User: The target is a bacterial TIR domain-containing protein.

Target sequence: MCIAAFGSSAPPEEGKWRVARLNVFVSFEFDKDENLRGSFYAQAKRHTRHRIGDYSLSEAYKAREWKAKAKAAIRRCDAVVVLIGEDTHNAPGVRTEVDIAQSLGKPILQVRPQKRSYPGLHWLDDPIPWKWERIEDWLDEL

Starting minibinder: NEVRSILESIYMDLLYLIEKSDNPKFAKVAAKIASKLSKVINGGLSSSEILKKAKALKKEFKKAKKKHPDKFEQSIELVIDQFEEAIELLEKAQ

In silico complex, binder last:
């Protein structure tokens, strides 16, 4: 099934800049917030000047080989984005993925949907609102 | 501009919901809303006209959520939040 992007060529074809592909791992509470991950990647196709690869895991964090798969995926990524849902701050899978990212020296951004006050992971930089200008500014600094 | 950016985010979320929904009635209404939204984004409308249409589309979407429940609650709520933000920005600009 093709995703029909809205004027799909709008940002990149003007020759204003050439940007390498960014590989972004999206960490989220699988049982509650998988569709926020879907929204993130869908919106990214329209908003980012970077080509963002989907390196998220589709399996529950408790699968036997999940941790090894997460580490391999995060190693190949340029950054990790944590999507902050209602219970993300208590999610063991998210904690493990963040610990892996920190051990590998990967930059980590927390993104929280607008109009919500869910806590982020408290030892990371505070979440930014789900606004693509803010997300793109952060990505530009990588 | 920021309103256009938000409306484009909503459009992309609607396409995602249409593709992934397991409720065909919800997906059908979402597709109609996406088509109308595309015309709003591309139609050269005044700020006042965009505001009026965005309010109507938000109302249609909330009705669809209520009438045709779907498992993608977080993305559905994100769409509603983004409609509300776009409307707030448009109202400030009036």
């Amino acid at each position: 099934m093709c995703i029909a992007a809205f004027g799909s060529s709008a940002p990149p074809e003007e020759g204003k800049w050439r940007v390498a592909r960014l590989n972004v791992f999206v960490s989220f509470e699988f049982d509650k917030d998988e569709n926020l991950r879907g929204s993130f990647y869908a919106q990214a196709k329209r908003h980012t000047r970077h080509r963002i690869g989907d390196y998220s895991l589709s399996e529950a964090y408790k699968a036997r080989e999940w941790k090894a798969k997460a580490k391999a995926a995060i190693r190949r990524c340029d950054a990790v984005v944590v999507l902050i849902g209602e219970d993300t701050h208590n999610a063991p899978g998210v904690r493990t993925e963040v610990d892996i990212a920190q051990s590998l020296g990967k930059p980590i951004l927390q993104v929280r949907p607008q109009k919500r006050s869910y806590p982020g992971l408290h030892w990371l930089d505070d979440p930014i609102p789900w606004k693509w200008e803010r997300i793109e500014d952060w990505l530009d600094e990588l | 501009n920021e309103v256009r950016s938000i409306l484009e985010s909503i459009y992309m979320d609607l396409l995602y919901l249409i593709e992934k929904s397991d409720n065909p009635k919800f997906a059908k209404v979402a597709a109609k809303i996406a088509s109308k939204l595309s015309k709003v984004i591309n139609g050269g409308l005044s700020s006042s006209e965009i505001l009026k249409k965005a309010k109507a589309l938000k109302k249609e979407f909330k009705k669809a959520k209520k009438k045709h429940p779907d498992k993608f609650e977080q993305s559905i709520e994100l769409v509603i939040d983004q409609f509300e933000e776009a409307i707030e920005l448009l109202e400030k600009a009036q």

Model: All structures and binding outcomes here come from prediction, not measurement.

User: The first trial is M12R. The binder's Met12, in helix 1, rests against the target's Ala42, Gln43 and Arg46. Is predicted binding weaker or stronger?

Model: Much weaker, with no reliable pose predicted. Arginine probably brings charge into a spot suited to nonpolar packing, and may repel the target's Arg46.

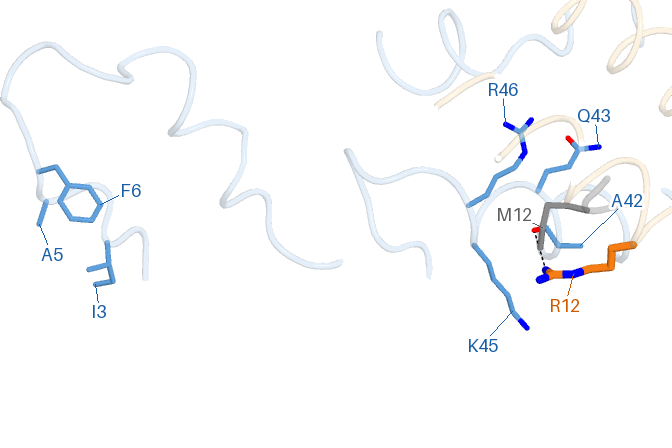
M12R, with the old side chain gray, the new one orange, and target residues including Ala42, Gln43 and Arg46 blue. These views use one predicted model apiece and draw its polar contacts as dashes; only those that persist from model to model count as bonds in the text.

User: In helix 4, the binder's Glu77 only grazes the target's Arg116. Is the E77Y variant predicted to bind more strongly or weakly than the start?

Model: Far more weakly, in the model. Tyr77 also grazes Arg116. Binder Leu78 gains contact with target Leu36, but binder Met12, Asp13 and Ser75 each lose an interaction, suggesting that the swap shifts the fit.

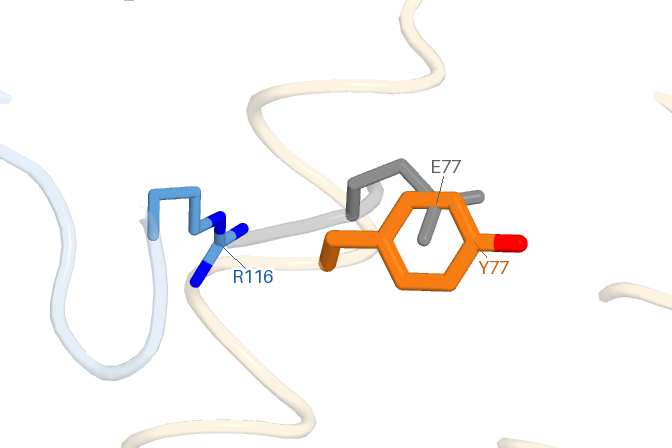
E77Y beside the target's Arg116.

User: Asp13, in binder helix 1, touches and hydrogen-bonds to the target's Ser39 and Gln43. Is predicted binding preserved with D13N?

Model: Preserved and improved, by prediction, making this the current lead. Asn13 keeps only the Ser39 contacts, while binder Ser9 gains a backbone hydrogen bond with target Gln43, and binder Glu77 a salt bridge to target Arg116. A neutral amide may suit this uncharged patch better than a carboxylate.

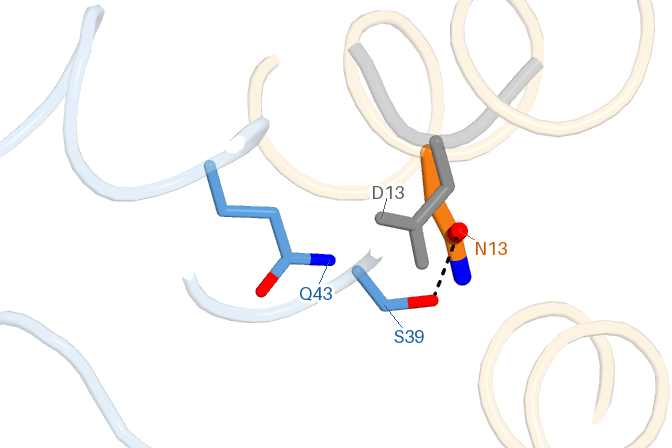
D13N with the target's Ser39 and Gln43.

User: Ser9, in binder helix 1, hydrogen-bonds with the target's Gln43 and His47. Weaker or stronger: the modelled binder with S9Q?

Model: Predicted weaker. Gln9 keeps Gln43 and reaches target Trp132 but loses His47, and binder Glu2 loses its salt bridge to target Lys131. Serine's short reach seems better matched to the histidine.

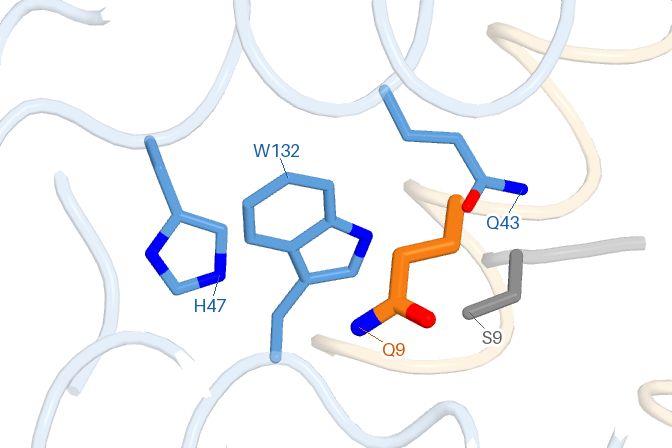
S9Q among the target's Gln43, His47 and Trp132.

User: Gln74, in binder helix 4, hydrogen-bonds to the target's Asp33. Is Q74R predicted to be stronger or weaker than the current lead?

Model: Much weaker, and the prediction settles on no convincing complex. Arginine could in principle pair with aspartate, so that contact doesn't explain the result.

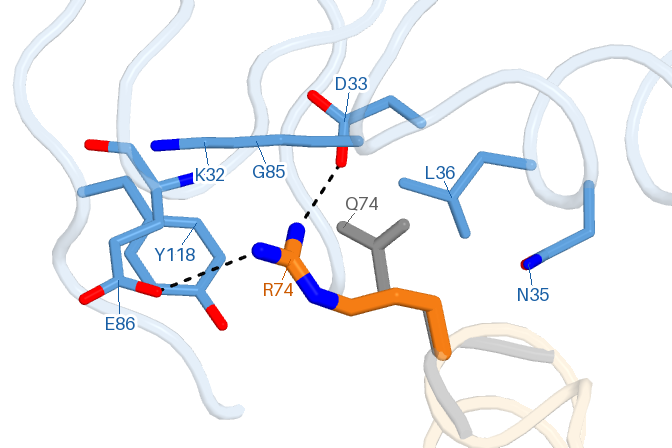
Q74R with target residues including Lys32, Asp33, Asn35 and Leu36.

User: Glu84, in binder helix 4, just brushes the target's Lys115. Does predicted binding survive E84P?

Model: No, it is predicted to fall sharply, leaving the binder's placement uncertain. Proline lacks the backbone hydrogen-bond donor a helix needs, so it probably distorts helix 4.

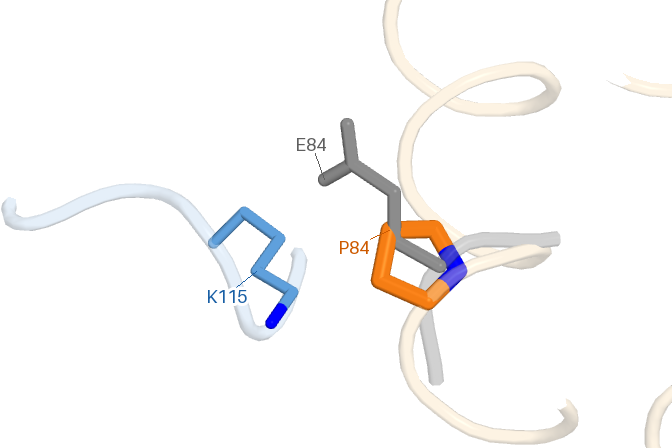
E84P laid onto the earlier pose, near the target's Lys115.

User: The binder's Asn13 touches and hydrogen-bonds to the target's Ser39. Is the prediction weaker or stronger with N13Q?

Model: Weaker, as modelled. Gln13 bonds to both Ser39 and Gln43 on the target, but binder Ser9 loses its backbone bond with Gln43, and binder Glu85 its packing against target Lys131. The longer side chain may nudge helix 1 out of place.

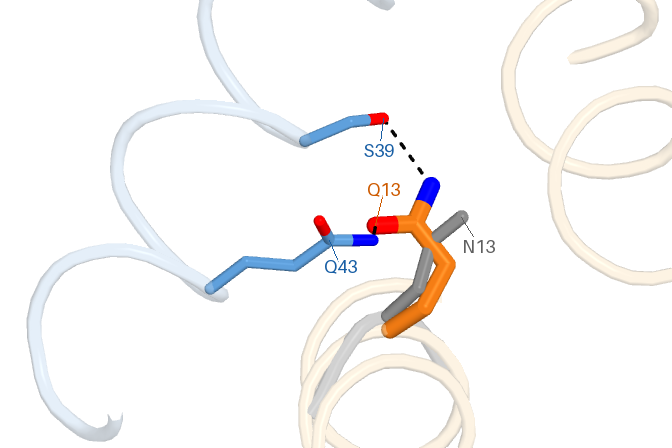
N13Q with the target's Ser39 and Gln43.

User: Glu85, in binder helix 4, hydrogen-bonds to the target's Gln114 and forms a salt bridge with its Lys131. Is E85K expected to be stronger or weaker than the current lead?

Model: Far weaker, with no dependable pose predicted. Reversing the charge likely turns attraction to Lys131 into repulsion.

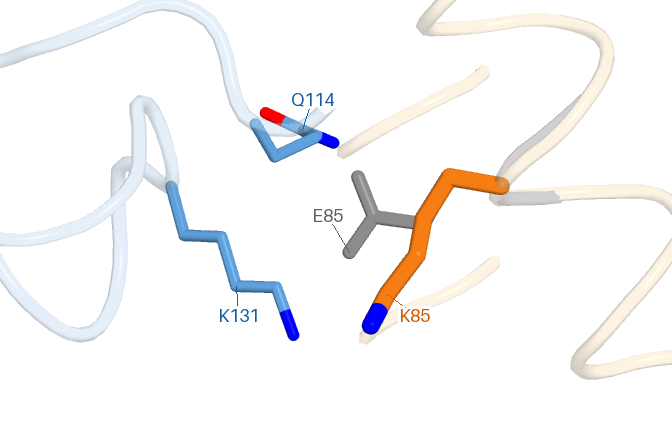
E85K laid onto the earlier pose, with the target's Gln114 and Lys131.

User: Tyr16, in binder helix 1, lies across the target's Asn35, Gly38 and Ala42. Is modelled binding preserved with Y16N?

Model: No, it is greatly reduced in the model, and no clear docking emerges. Glycine and alanine offer a shallow surface that a ring can cover and asparagine probably cannot.

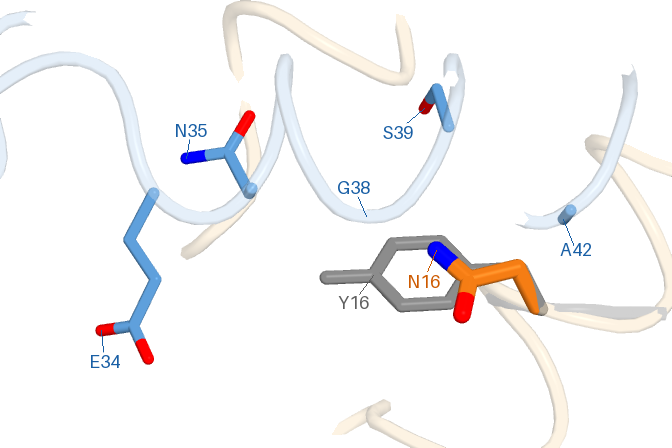
Y16N laid onto the earlier pose, with target residues including Asn35, Gly38 and Ala42.

User: Gln82, in binder helix 4, hydrogen-bonds to the target's Gln43. Weaker or stronger: predicted binding with Q82I?

Model: Much weaker, and the predicted pose is unreliable. Isoleucine's side chain cannot hydrogen-bond, so it may leave Gln43 covered without a partner.

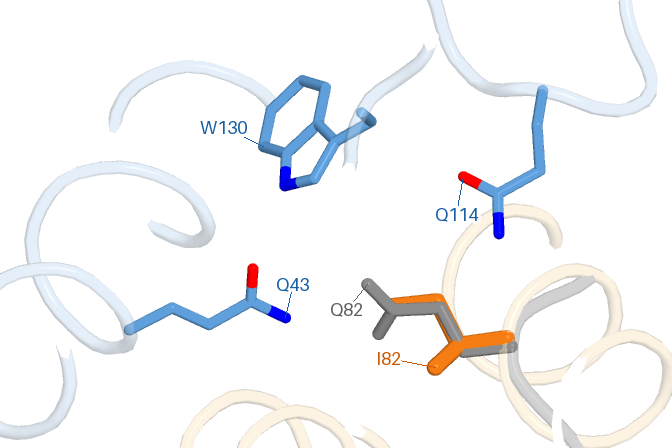
Q82I laid onto the earlier pose, with the target's Gln43, Gln114 and Trp130.

User: Asp81, in binder helix 4, touches the target's Lys115 and forms a salt bridge with its Arg116. Is D81Y computed to be stronger or weaker than the current lead?

Model: It is computed to be weaker. Tyr81 leans on target Gln114 and Lys115, but the added packing apparently does not repay the lost salt bridge.

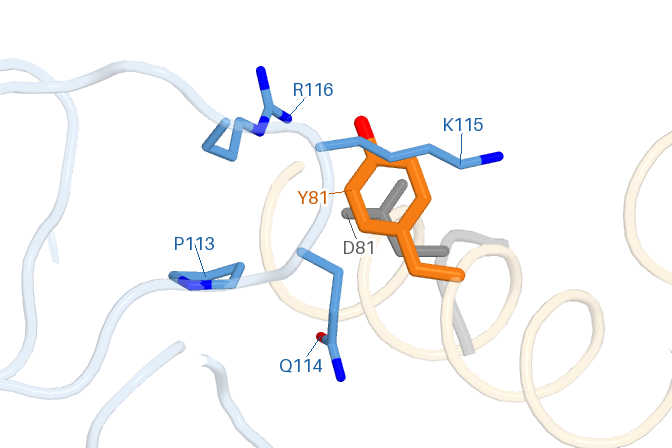
D81Y beside the target's Pro113, Gln114, Lys115 and Arg116.

User: Leu78, in binder helix 4, sits against the target's Trp130. Does predicted binding hold up with L78D?

Model: No, it drops steeply, with no trustworthy complex predicted. Burying a carboxylate against tryptophan is probably costly, whereas leucine supplies hydrophobic contact.

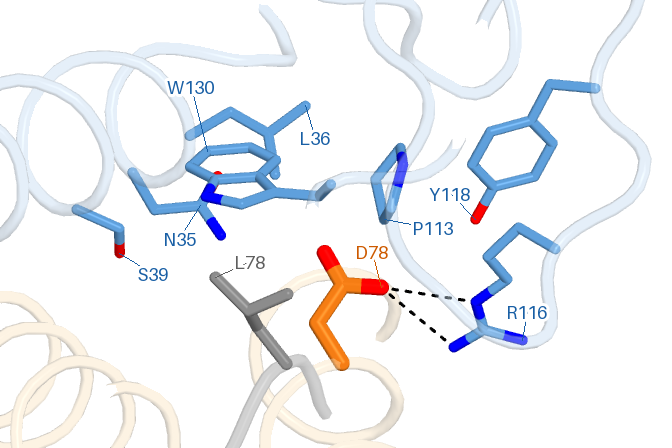
L78D with target residues including Leu36, Pro113 and Trp130.

User: Glu8, in binder helix 1, lies against the target's Arg46. Is modelled binding weaker or stronger with E8H?

Model: Predicted weaker. His8 still touches Arg46, but the binder's Glu2, Asn13 and Tyr16 each lose an interaction. A negative charge near the arginine may help position helix 1.

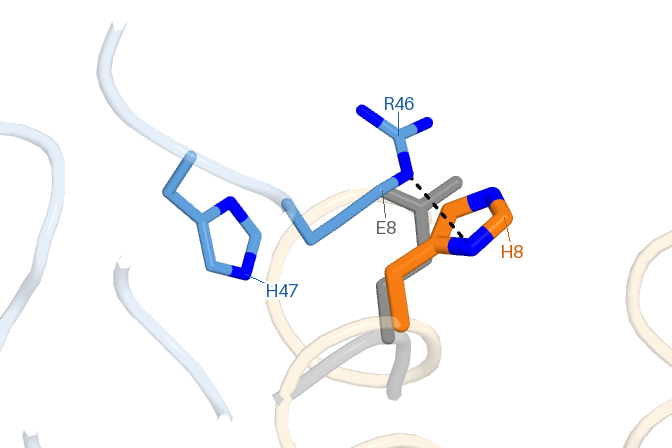
E8H beside the target's Arg46 and His47.

User: Lys71, in a binder loop, scarcely reaches the target's Asn35. Is K71S predicted to be stronger or weaker than the current lead?

Model: Neither, it is predicted to be about on par, so Lys71 stays. Serine makes equally little contact, suggesting that this side chain contributes little.

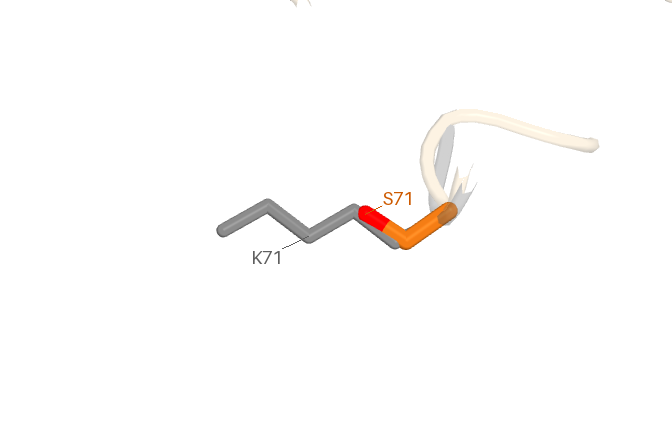
K71S, with no target residue close enough to draw.

User: Phe72, in the same binder loop, rests on the target's Asn35. Is predicted binding preserved with F72N?

Model: Preserved and improved in the model, so the swap joins D13N in the current lead. Asn72 keeps the contact and adds a hydrogen bond. Binder Gln74 gains a backbone bond with Asn35, though binder Tyr16 stops packing there. The target's amide seems to prefer a polar partner at this loop position.

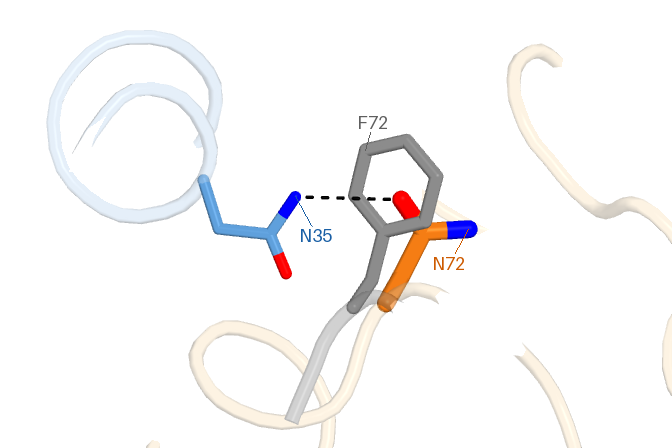
F72N beside the target's Asn35.

User: The binder's Asn13 still hydrogen-bonds to the target's Ser39. Weaker or stronger: the modelled binder with N13T?

Model: Predicted stronger, so Thr13 enters the current lead. It bonds to target Gln43 instead. Binder Tyr16 gains a hydrogen bond to target Asn35, while binder Ser9 and Ser75 each lose a hydrogen bond. With asparagine ahead of aspartate and glutamine, and threonine ahead again, this position appears to favor compact, neutral polar side chains.

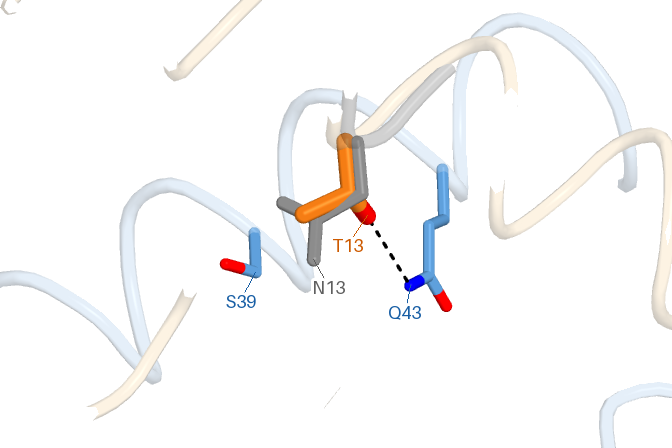
N13T with the target's Ser39 and Gln43.

User: The binder's Tyr16 now touches the target's Gly38 and Asn35, hydrogen-bonding to the latter. Is Y16L expected to be stronger or weaker than the current lead?

Model: Far weaker, by prediction. Leu16 contacts target Gly38 and Ala42 but gives up Asn35. Binder Ser75 regains a bond to Asn35, while binder Ser5, Met12 and Asn72 each lose an interaction. Neither leucine nor asparagine substitutes well, so tyrosine's reach and flat ring probably matter.

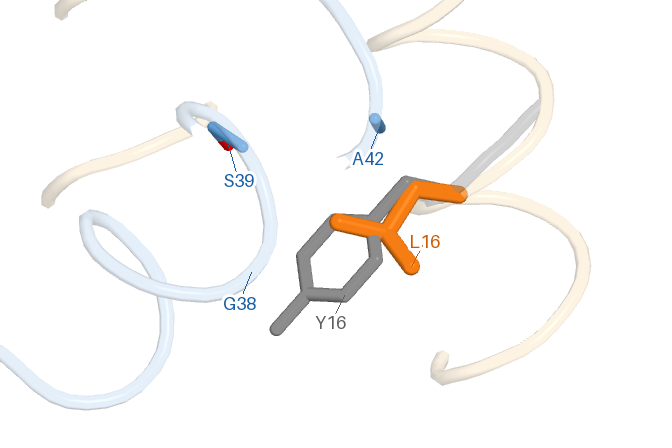
Y16L, with the old binder laid onto the new pose, near the target's Gly38, Ser39 and Ala42.

User: Which design is best overall?

Model: The one carrying D13T and F72N, predicted to bind far better than the start: NEVRSILESIYMTLLYLIEKSDNPKFAKVAAKIASKLSKVINGGLSSSEILKKAKALKKEFKKAKKKHPDKNEQSIELVIDQFEEAIELLEKAQ

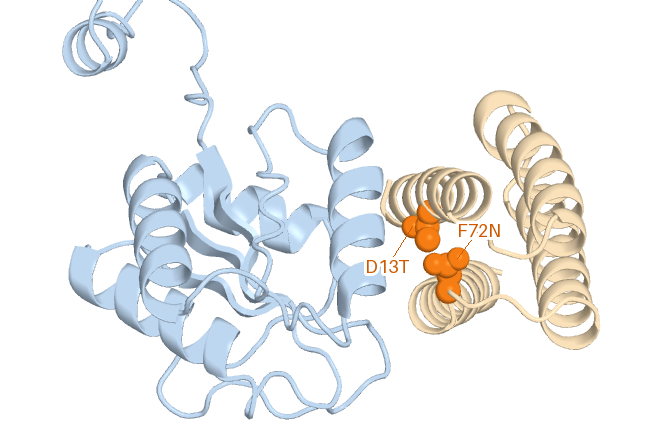
The final complex, with the target pale blue, the binder pale orange, and side chains that differ from the start as orange spheres.

User: What does this target want from a binder?

Model: On binder helix 1, the predictions favor nonpolar Met12 against target Ala42, Gln43 and Arg46, and Tyr16 over target Asn35 and Gly38. They also favor acidic Glu8 near target Arg46, and small, neutral polar residues at binder positions 9 and 13. In the binder's loop, Asn72 gives target Asn35 a hydrogen-bonding partner.

On binder helix 4, they favor hydrophobic Leu78 against target Trp130, and glutamines at 74 and 82 bonding to target Asp33 and Gln43. Acids at binder positions 77, 81 and 85 complement the target's Arg116 and Lys131.

The predictions argue against positive charge at binder positions 12, 74 and 85, an acid at 78, longer side chains at 9 and 13, smaller ones at 16, tyrosine at 77 or 81, isoleucine at 82, and proline within helix 4.